# Minibinder design against B9 domain-containing protein 2

Target, vertebrate B9 domain-containing protein 2: MAELHVIGQLVGASGFAESGLFCKWDIQAGGAWQLLGGRRQGQTQVDEPQAGDVAYWCHPIDVHFATKGLQGWPRLHLQVWHRDALGRSAPAGYGLVTVPARAGWHRVACGTWRPRGGPRQRLARRLLGGGPALRRPGPALGAAERCRLRTEAAGTVHLQLAVLPRHLARYGVRA

Starting minibinder: MRERRRRRFIRWLRRMLKRLFRRYSKSDMREIKEELRPTDKDDDPDDDFEQELLELLKEFIKKN

In silico complex, binder last:
Amino acid sequence: MAELHVIGQLVGASGFAESGLFCKWDIQAGGAWQLLGGRRQGQTQVDEPQAGDVAYWCHPIDVHFATKGLQGWPRLHLQVWHRDALGRSAPAGYGLVTVPARAGWHRVACGTWRPRGGPRQRLARRLLGGGPALRRPGPALGAAERCRLRTEAAGTVHLQLAVLPRHLARYGVRA
Amino acid sequence: MRERRRRRFIRWLRRMLKRLFRRYSKSDMREIKEELRPTDKDDDPDDDFEQELLELLKEFIKKN
Repeated sequence: MAELHVIGQLVGASGFAESGLFCKWDIQAGGAWQLLGGRRQGQTQVDEPQAGDVAYWCHPIDVHFATKGLQGWPRLHLQVWHRDALGRSAPAGYGLVTVPARAGWHRVACGTWRPRGGPRQRLARRLLGGGPALRRPGPALGAAERCRLRTEAAGTVHLQLAVLPRHLARYGVRA
Repeated sequence: MRERRRRRFIRWLRRMLKRLFRRYSKSDMREIKEELRPTDKDDDPDDDFEQELLELLKEFIKKN
């Protein structure tokens, strides 16, 4: 039986055209992975970048799993959203981070993507500031209909993760 | 502004690590410290996350 601690933060984001950014996150793992502690999902506060296109959240990540094997290794799903002056929210980008397997410190720069939308939606975004959104939220992202979606790159989410795998029986019984 | 968020995160990290470290033996804690030891080039000098985690590990091992 193995354990995995992931301790870190969602530091912030860069390269998004929108302001008023916040991030929803969740960690997906296969059926062999049992949550022992911490939070599997969360949402940052909204940040209004003061200069440039950099948002800064410093949002904590703390999750602890037990597992019987390596199948279904945890992956961190990210949704970056934009809150406008009217209080409306729209997605700005989607990202996926496979939790690094190597023990130690990791600085992760996660590129994001978003649906491009049709010509009318692109024109509306240019004129009105809105944009296309996925009709079905994150859990449906693997559907075959994604083969028909065109996507475009969005900004980058920056993370710092300490990954602590544990195999306690290996050291505690016979040194 | 960013400094305030940084300080708040560091305070949270200290509290979280104290609770977490109570669950581990001294040998587990030494193993964790070694796994987190930097192995190569210097990190960003403005990043306190690695330093705070390592310092709290050292304090906790020394105390217990």

All structures and binding outcomes here were computed, not measured.

## 1. R2Q and E31P

The R2Q/E31P mutant was predicted to associate less readily than the template (the best design so far, here the starting one). Binder Arg2, in helix 1, had rested against target Tyr56, while Glu31 in helix 2 only grazed target Arg166. The mutant could not be placed reliably. Glutamine removed a charge and proline can disrupt a helix, so either might have been responsible.

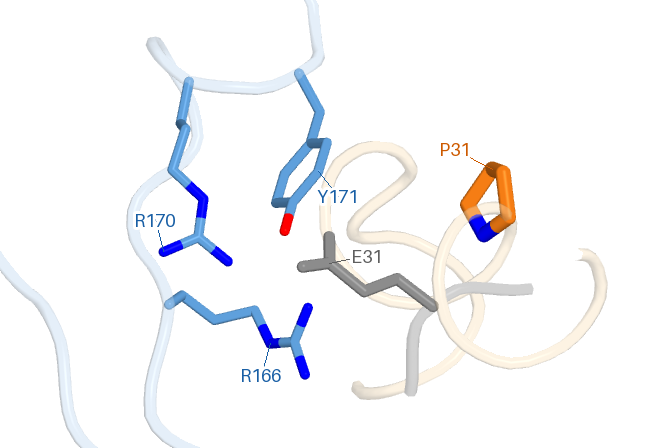
E31P overlaid on the template's pose near target Arg166, Arg170 and Tyr171, with the old side chain gray, the new one orange and target residues blue. Throughout, dashed lines are the polar contacts of just the one model drawn; some don't hold up in repeat predictions, and the text doesn't count them.

## 2. R6I and F9A

For R6I with F9A, the model expected binding to fall. Binder Arg6 had been marginal, brushing target Cys58, but Phe9 lay across target Gly8, Gln9 and Pro60. No dependable complex emerged. Glycine leaves a strand surface exposed for a flat ring to cover, which alanine cannot do, making F9A the likelier cause.

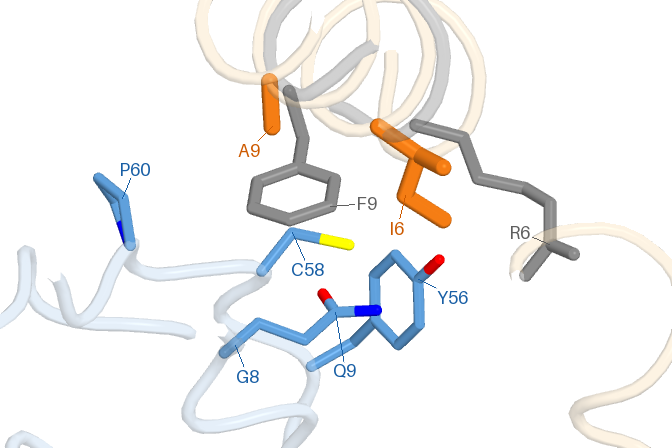
F9A and R6I overlaid on the template's pose beside target Gly8, Gln9, Tyr56, Cys58 and Pro60.

## 3. F9Y and R23N

F9Y with R23N was predicted to reduce affinity relative to the template. Binder Arg23 had made only slight contact with target His64, and the mutant's position was uncertain. Tyrosine kept the ring of Phe9, but its hydroxyl may have fitted poorly around target Gly8 and Pro60. An effect of R23N could not be excluded.

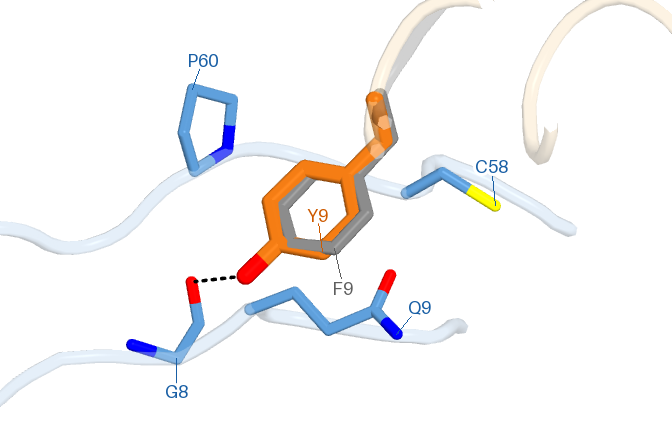
F9Y beside target Gly8, Gln9, Cys58 and Pro60.

## 4. W12L and L13V

The computed binding of the W12L/L13V mutant was about unchanged, and the template was kept. In helix 1, Leu12 lay against target Pro60 and Asp62 as tryptophan had, and Val13 skimmed target Ile7 as leucine had. Binder Arg23 also gained a salt bridge to target Glu3. A smaller hydrophobic side chain seemed adequate at position 12.

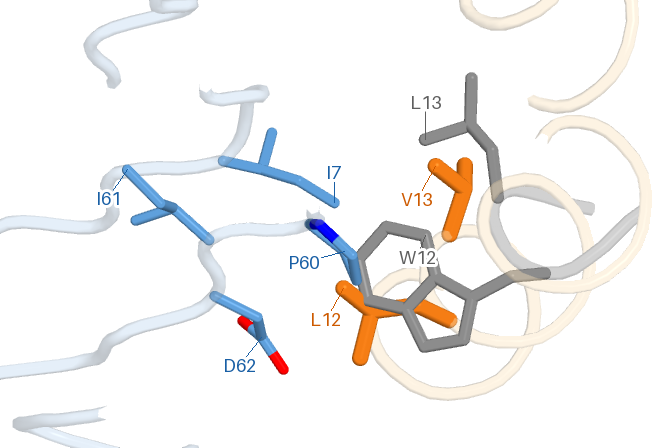
W12L and L13V near target Ile7, Pro60, Ile61 and Asp62.

## 5. Y24F and P38S

The Y24F/P38S mutant was expected to engage the target less readily. Binder Tyr24, in the loop after helix 1, had hydrogen-bonded to target His5, and Pro38 in helix 3 had lain at the edge of target Trp105. The model settled on no reliable arrangement. Loss of the tyrosine hydroxyl could explain this, as could a more flexible backbone without the proline.

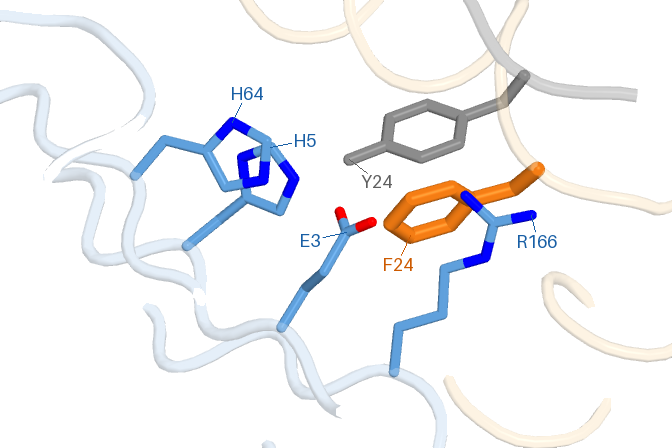
Y24F near target Glu3, His5, His64 and Arg166.

## 6. R2S and F49W

Modelled binding fell with R2S and F49W. Binder Phe49, in helix 4, had sat among target Ile7, Gly8, Trp105 and Gln160, and Arg2 against target Tyr56. The mutant had no well-defined placement. Tryptophan may have been too bulky for the space around position 49, or serine too short to replace the arginine.

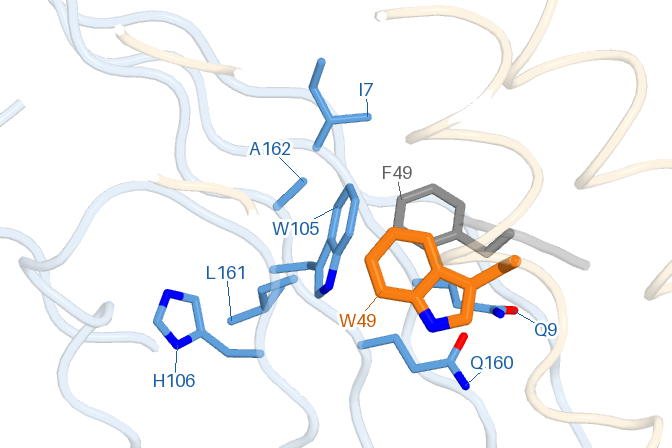
F49W among target Ile7, Gln9, Trp105, His106, Gln160, Leu161 and Ala162.

## 7. D47S and E50L

Together, D47S and E50L were predicted to enhance affinity, and this mutant became the template. Binder Asp47, in the loop before helix 4, had hydrogen-bonded to target Gln160, which serine only brushed. Leu50 took over the contact of glutamate with target Trp105, and binder Asp44 gained a salt bridge to target Arg107. Leucine plausibly suited the indole ring better than a carboxylate did, although neither substitution was tested alone.

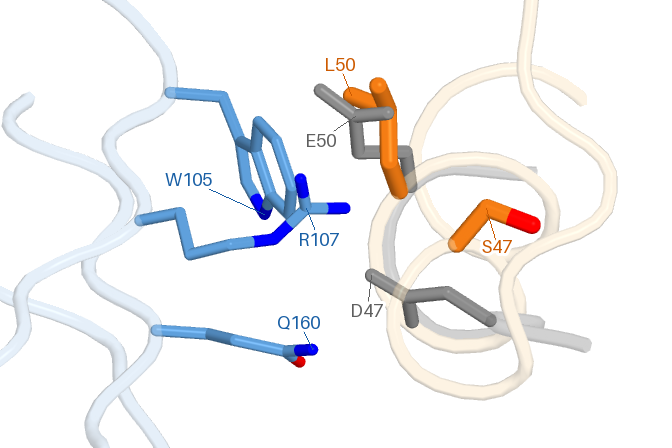
E50L and D47S near target Trp105, Arg107 and Gln160.

## 8. R2E and Y24R

The R2E/Y24R mutant was computed to bind far more weakly than the template. Binder Arg2 had contacted target Tyr56, and Tyr24 now leaned on target Arg166. No credible complex was obtained. Both substitutions risked repulsion: Glu2 brought negative charge toward the acidic target loop containing Asp47 and Glu48, and Arg24 put positive charge beside target Arg166.

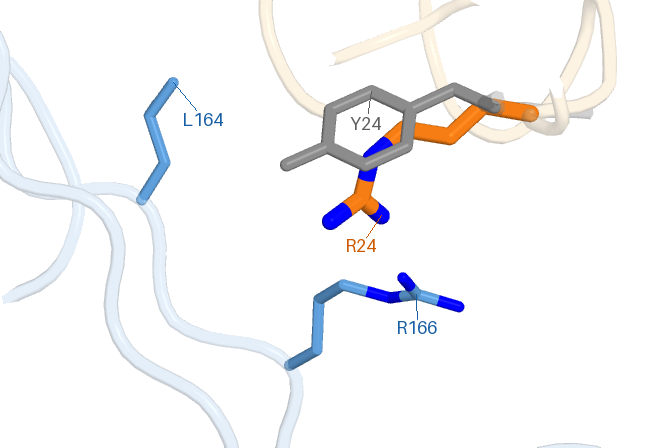
Y24R overlaid on the template's pose near target Leu164 and Arg166.

## 9. D46K and F49M

The D46K/F49M mutant was predicted to associate about as readily as the template and was not carried forward. The backbone of binder loop residue Asp46 had hydrogen-bonded to target Gln160, whereas Lys46 made no lasting contact. Met49 kept the packing of phenylalanine against target Ile7 and Gly8 and reached Trp105 in place of Gln160. A flexible hydrophobic side chain could apparently stand in for the ring.

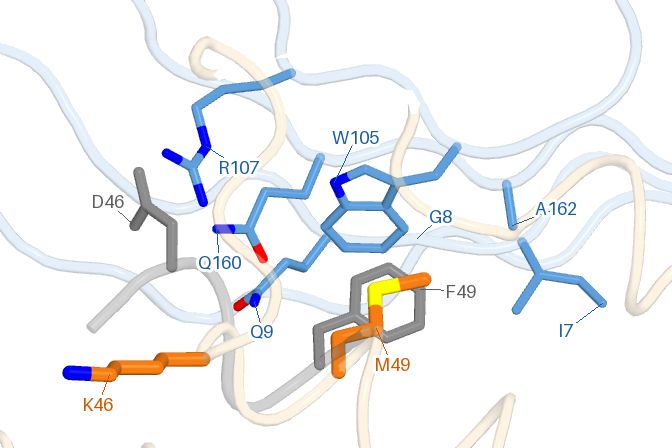
F49M and D46K near target Ile7, Gly8, Gln9, Trp105, Arg107, Gln160 and Ala162.

## 10. F9N and F49K

For F9N with F49K, the model expected binding to fall sharply. Both binder phenylalanines had covered target Gly8, with Phe9 also meeting Gln9 and Pro60, and Phe49 meeting Ile7 and Gln160. The mutant could not be positioned with confidence. A polar amide and a charged amine probably made poor partners for this largely nonpolar patch, though their separate effects were unknown.

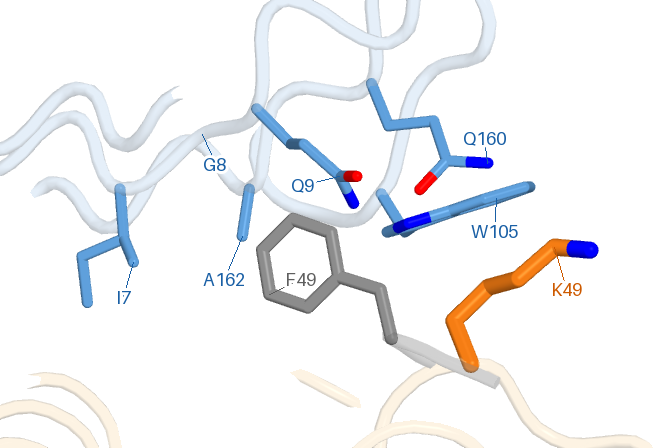
F49K overlaid on the template's pose among target Ile7, Gly8, Gln9, Trp105, Gln160 and Ala162.

## 11. M16K and L36M

M16K with L36M was predicted to raise affinity, and both passed into the template. In helix 1, Lys16 kept the contact of methionine with target Ile7 and added a salt bridge to target Asp62. Lysine suited a site where a nonpolar residue adjoined an acid, having both a hydrocarbon stem and a charged tip. Loop residue Met36 met target Gly104 and Trp105 just as leucine had.

Elsewhere, binder Arg23 gained a backbone hydrogen bond to target Arg166, and Tyr24 settled against target Leu164 and hydrogen-bonded to its backbone. The salt bridge offered the simplest explanation, but its share was not isolated.

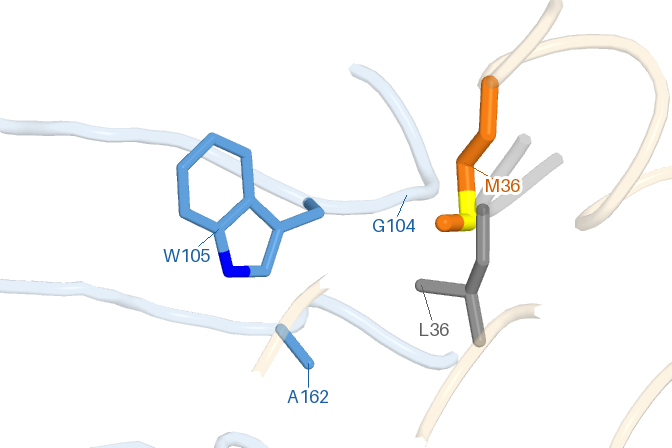
L36M beside target Gly104, Trp105 and Ala162.

## 12. R2V and L17Y

The binding prediction for R2V/L17Y was weaker than for the template. Binder Arg2 had formed a salt bridge with target Asp47 and lain against Gln50 and Tyr56, while valine retained only Tyr56. Tyr17, in helix 1, pressed on target Ile7 and Leu164, which leucine had scarcely reached.

Binder Leu20 gained contact with target Leu164 and the Asp46 backbone bonded to target Gln160, but Phe49 left target Ala162 and Leu53 left target Trp105. The added packing apparently did not offset the lost salt bridge and helix 4 contacts.

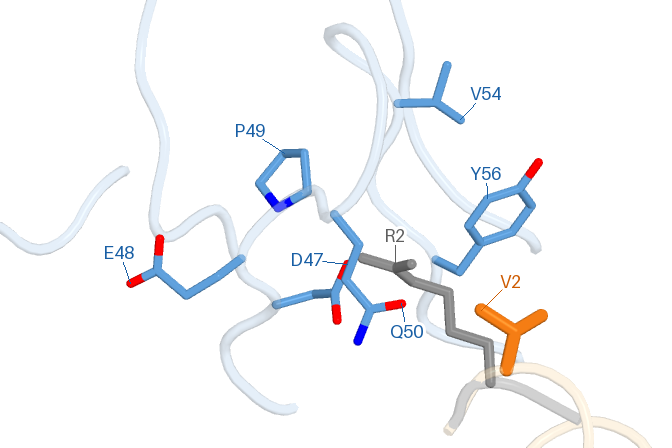
R2V near target Asp47, Glu48, Pro49, Gln50, Val54 and Tyr56.

## 13. F9I and F21W

The F9I/F21W mutant was expected to associate much less readily. Binder Phe21, in helix 1, had only skirted target Leu164, and no trustworthy structure of the complex resulted. Isoleucine is hydrophobic but branched, and may not have matched the flat fit of Phe9 over target Gly8, Gln9 and Pro60. A requirement for that exact shape would also fit the alanine, tyrosine and asparagine mutants, although the larger Trp21 might have interfered too.

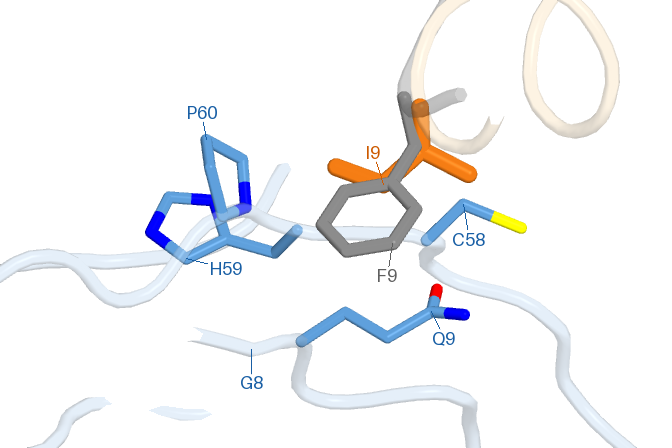
F9I beside target Gly8, Gln9, Cys58, His59 and Pro60.

## 14. R23L and D28E

With R23L and D28E, the model expected binding to rise, and the mutant became the template. Binder Arg23, at the end of helix 1, had held its positive charge close to target Arg166. Leucine removed that charge and kept the backbone hydrogen bond. In helix 2, Asp28 had hardly reached the same arginine, whereas the longer Glu28 lay against it and formed a salt bridge. Both substitutions plausibly improved the charge match there.

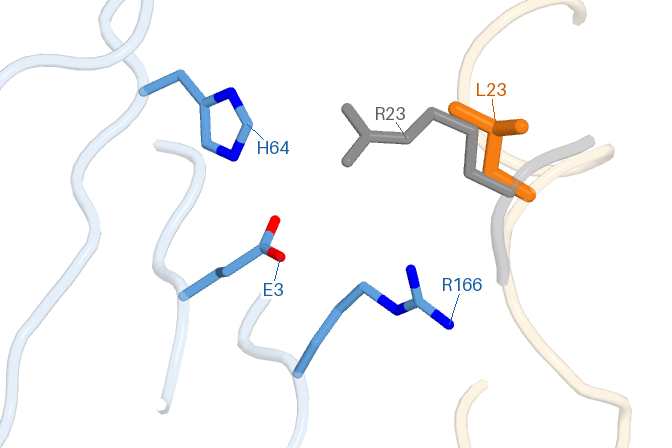
R23L near target Glu3, His64 and Arg166.

## 15. W12F and L53F

Compared with the template, W12F with L53F was predicted to lower affinity. Binder Phe12 kept target Pro60 and Asp62 but lost the reach of tryptophan to Ile7. In helix 4, Leu53 had rested on target Trp105, while Phe53 met Ala162 and Leu164 instead.

Binder Met36 gained contact with target Trp105, but Tyr24 stopped packing against target Leu164. Binder Arg2 exchanged its bonds to target Asp47 and the Glu48 backbone for a hydrogen bond to Tyr56. The larger residue at 53 may have shifted how the binder sat.

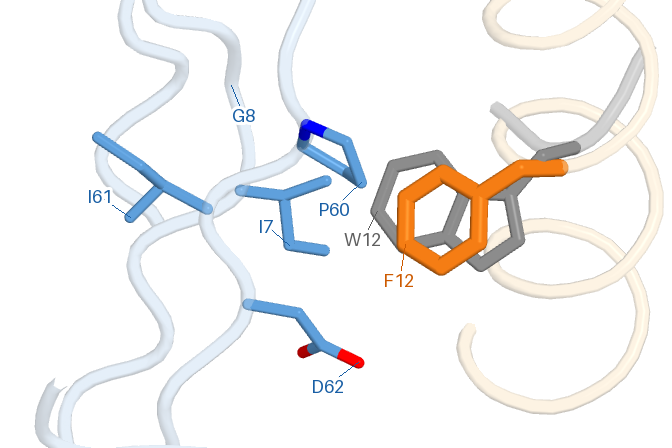
W12F near target Ile7, Gly8, Pro60, Ile61 and Asp62.

## 16. W12F and D43Q

Predicted binding for W12F/D43Q stayed about level, leaving the template in place. Binder Phe12 again contacted target Pro60 and Asp62 without Ile7. Asp43, in helix 3, had been on the fringe of target Arg107, and glutamine made no persistent contact. Since W12F was tolerated here, L53F was the likelier cause of the previous decline.

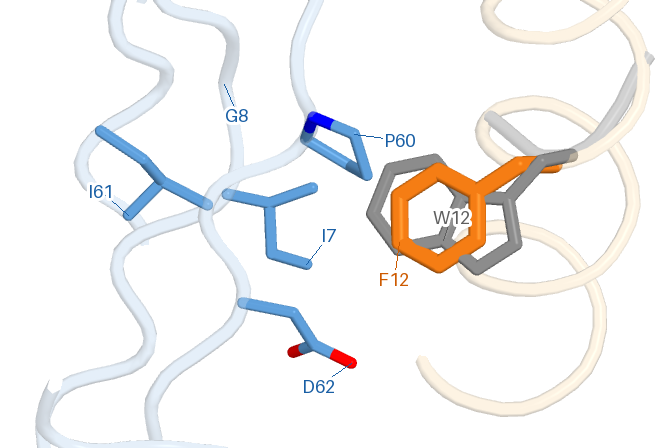
W12F beside target Ile7, Gly8, Pro60, Ile61 and Asp62.

## 17. R2A and L17I

The R2A/L17I mutant was modelled as associating less readily than the template. Binder Ala2 still touched target Tyr56 but lost the salt bridge to target Asp47 and the hydrogen bond to the Glu48 backbone. Ile17 stayed peripheral, grazing target Ile7 and no longer Leu164.

Packing was also lost between binder Glu28, Ile32 and Leu53 and target Arg166, Pro165 and Trp105, respectively. Removing the arginine's polar contacts was a plausible cause, though the local changes did not explain these distant losses.

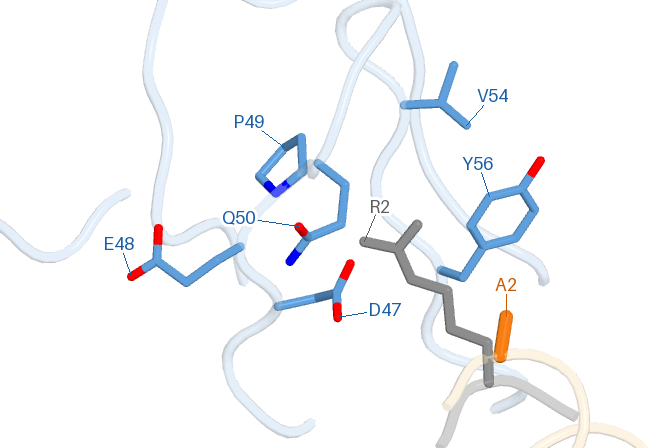
R2A near target Asp47, Glu48, Pro49, Gln50, Val54 and Tyr56.

## The final design

The best design was mutant 14, carrying M16K, R23L, D28E, L36M, D47S and E50L. It was predicted to bind far better than the starting design, with a confidently modelled interface.

Final sequence: MRERRRRRFIRWLRRKLKRLFRLYSKSEMREIKEEMRPTDKDDDPDSDFLQELLELLKEFIKKN

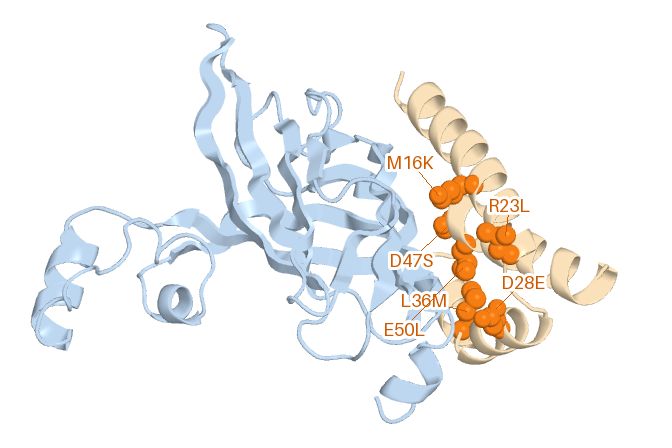
The final complex, with the target pale blue, the binder pale orange and side chains that differ from the start as orange spheres.

## What the predictions favored

The predictions favored hydrophobic cover for the target's strands. Binder Phe9 lay over target Gly8, Gln9 and Pro60, and every mutant replacing it fared worse. Position 49, over target Gly8 and Trp105, accepted phenylalanine or methionine, while mutants with tryptophan or lysine did poorly. Position 12, on target Pro60, tolerated tryptophan, phenylalanine or leucine. Leucines at 50 and 53 suited target Trp105, and phenylalanine at 53 appeared unfavorable.

Around this core, the predictions favored complementary charges: binder Arg2 and Arg5 for target Asp47, Lys16 for target Asp62, and Glu28 with an uncharged position 23 for target Arg166. Binder Tyr24 supplied both a ring for target Leu164 and Arg166 and hydrogen bonds to His5 and the Leu164 backbone.

Substitutions were always paired, so these assignments remained inferences. On that basis, the changes to avoid were replacing binder Arg2, Phe9 or Tyr24, putting charge or extra bulk at position 49, and placing positive charge beside target Arg166.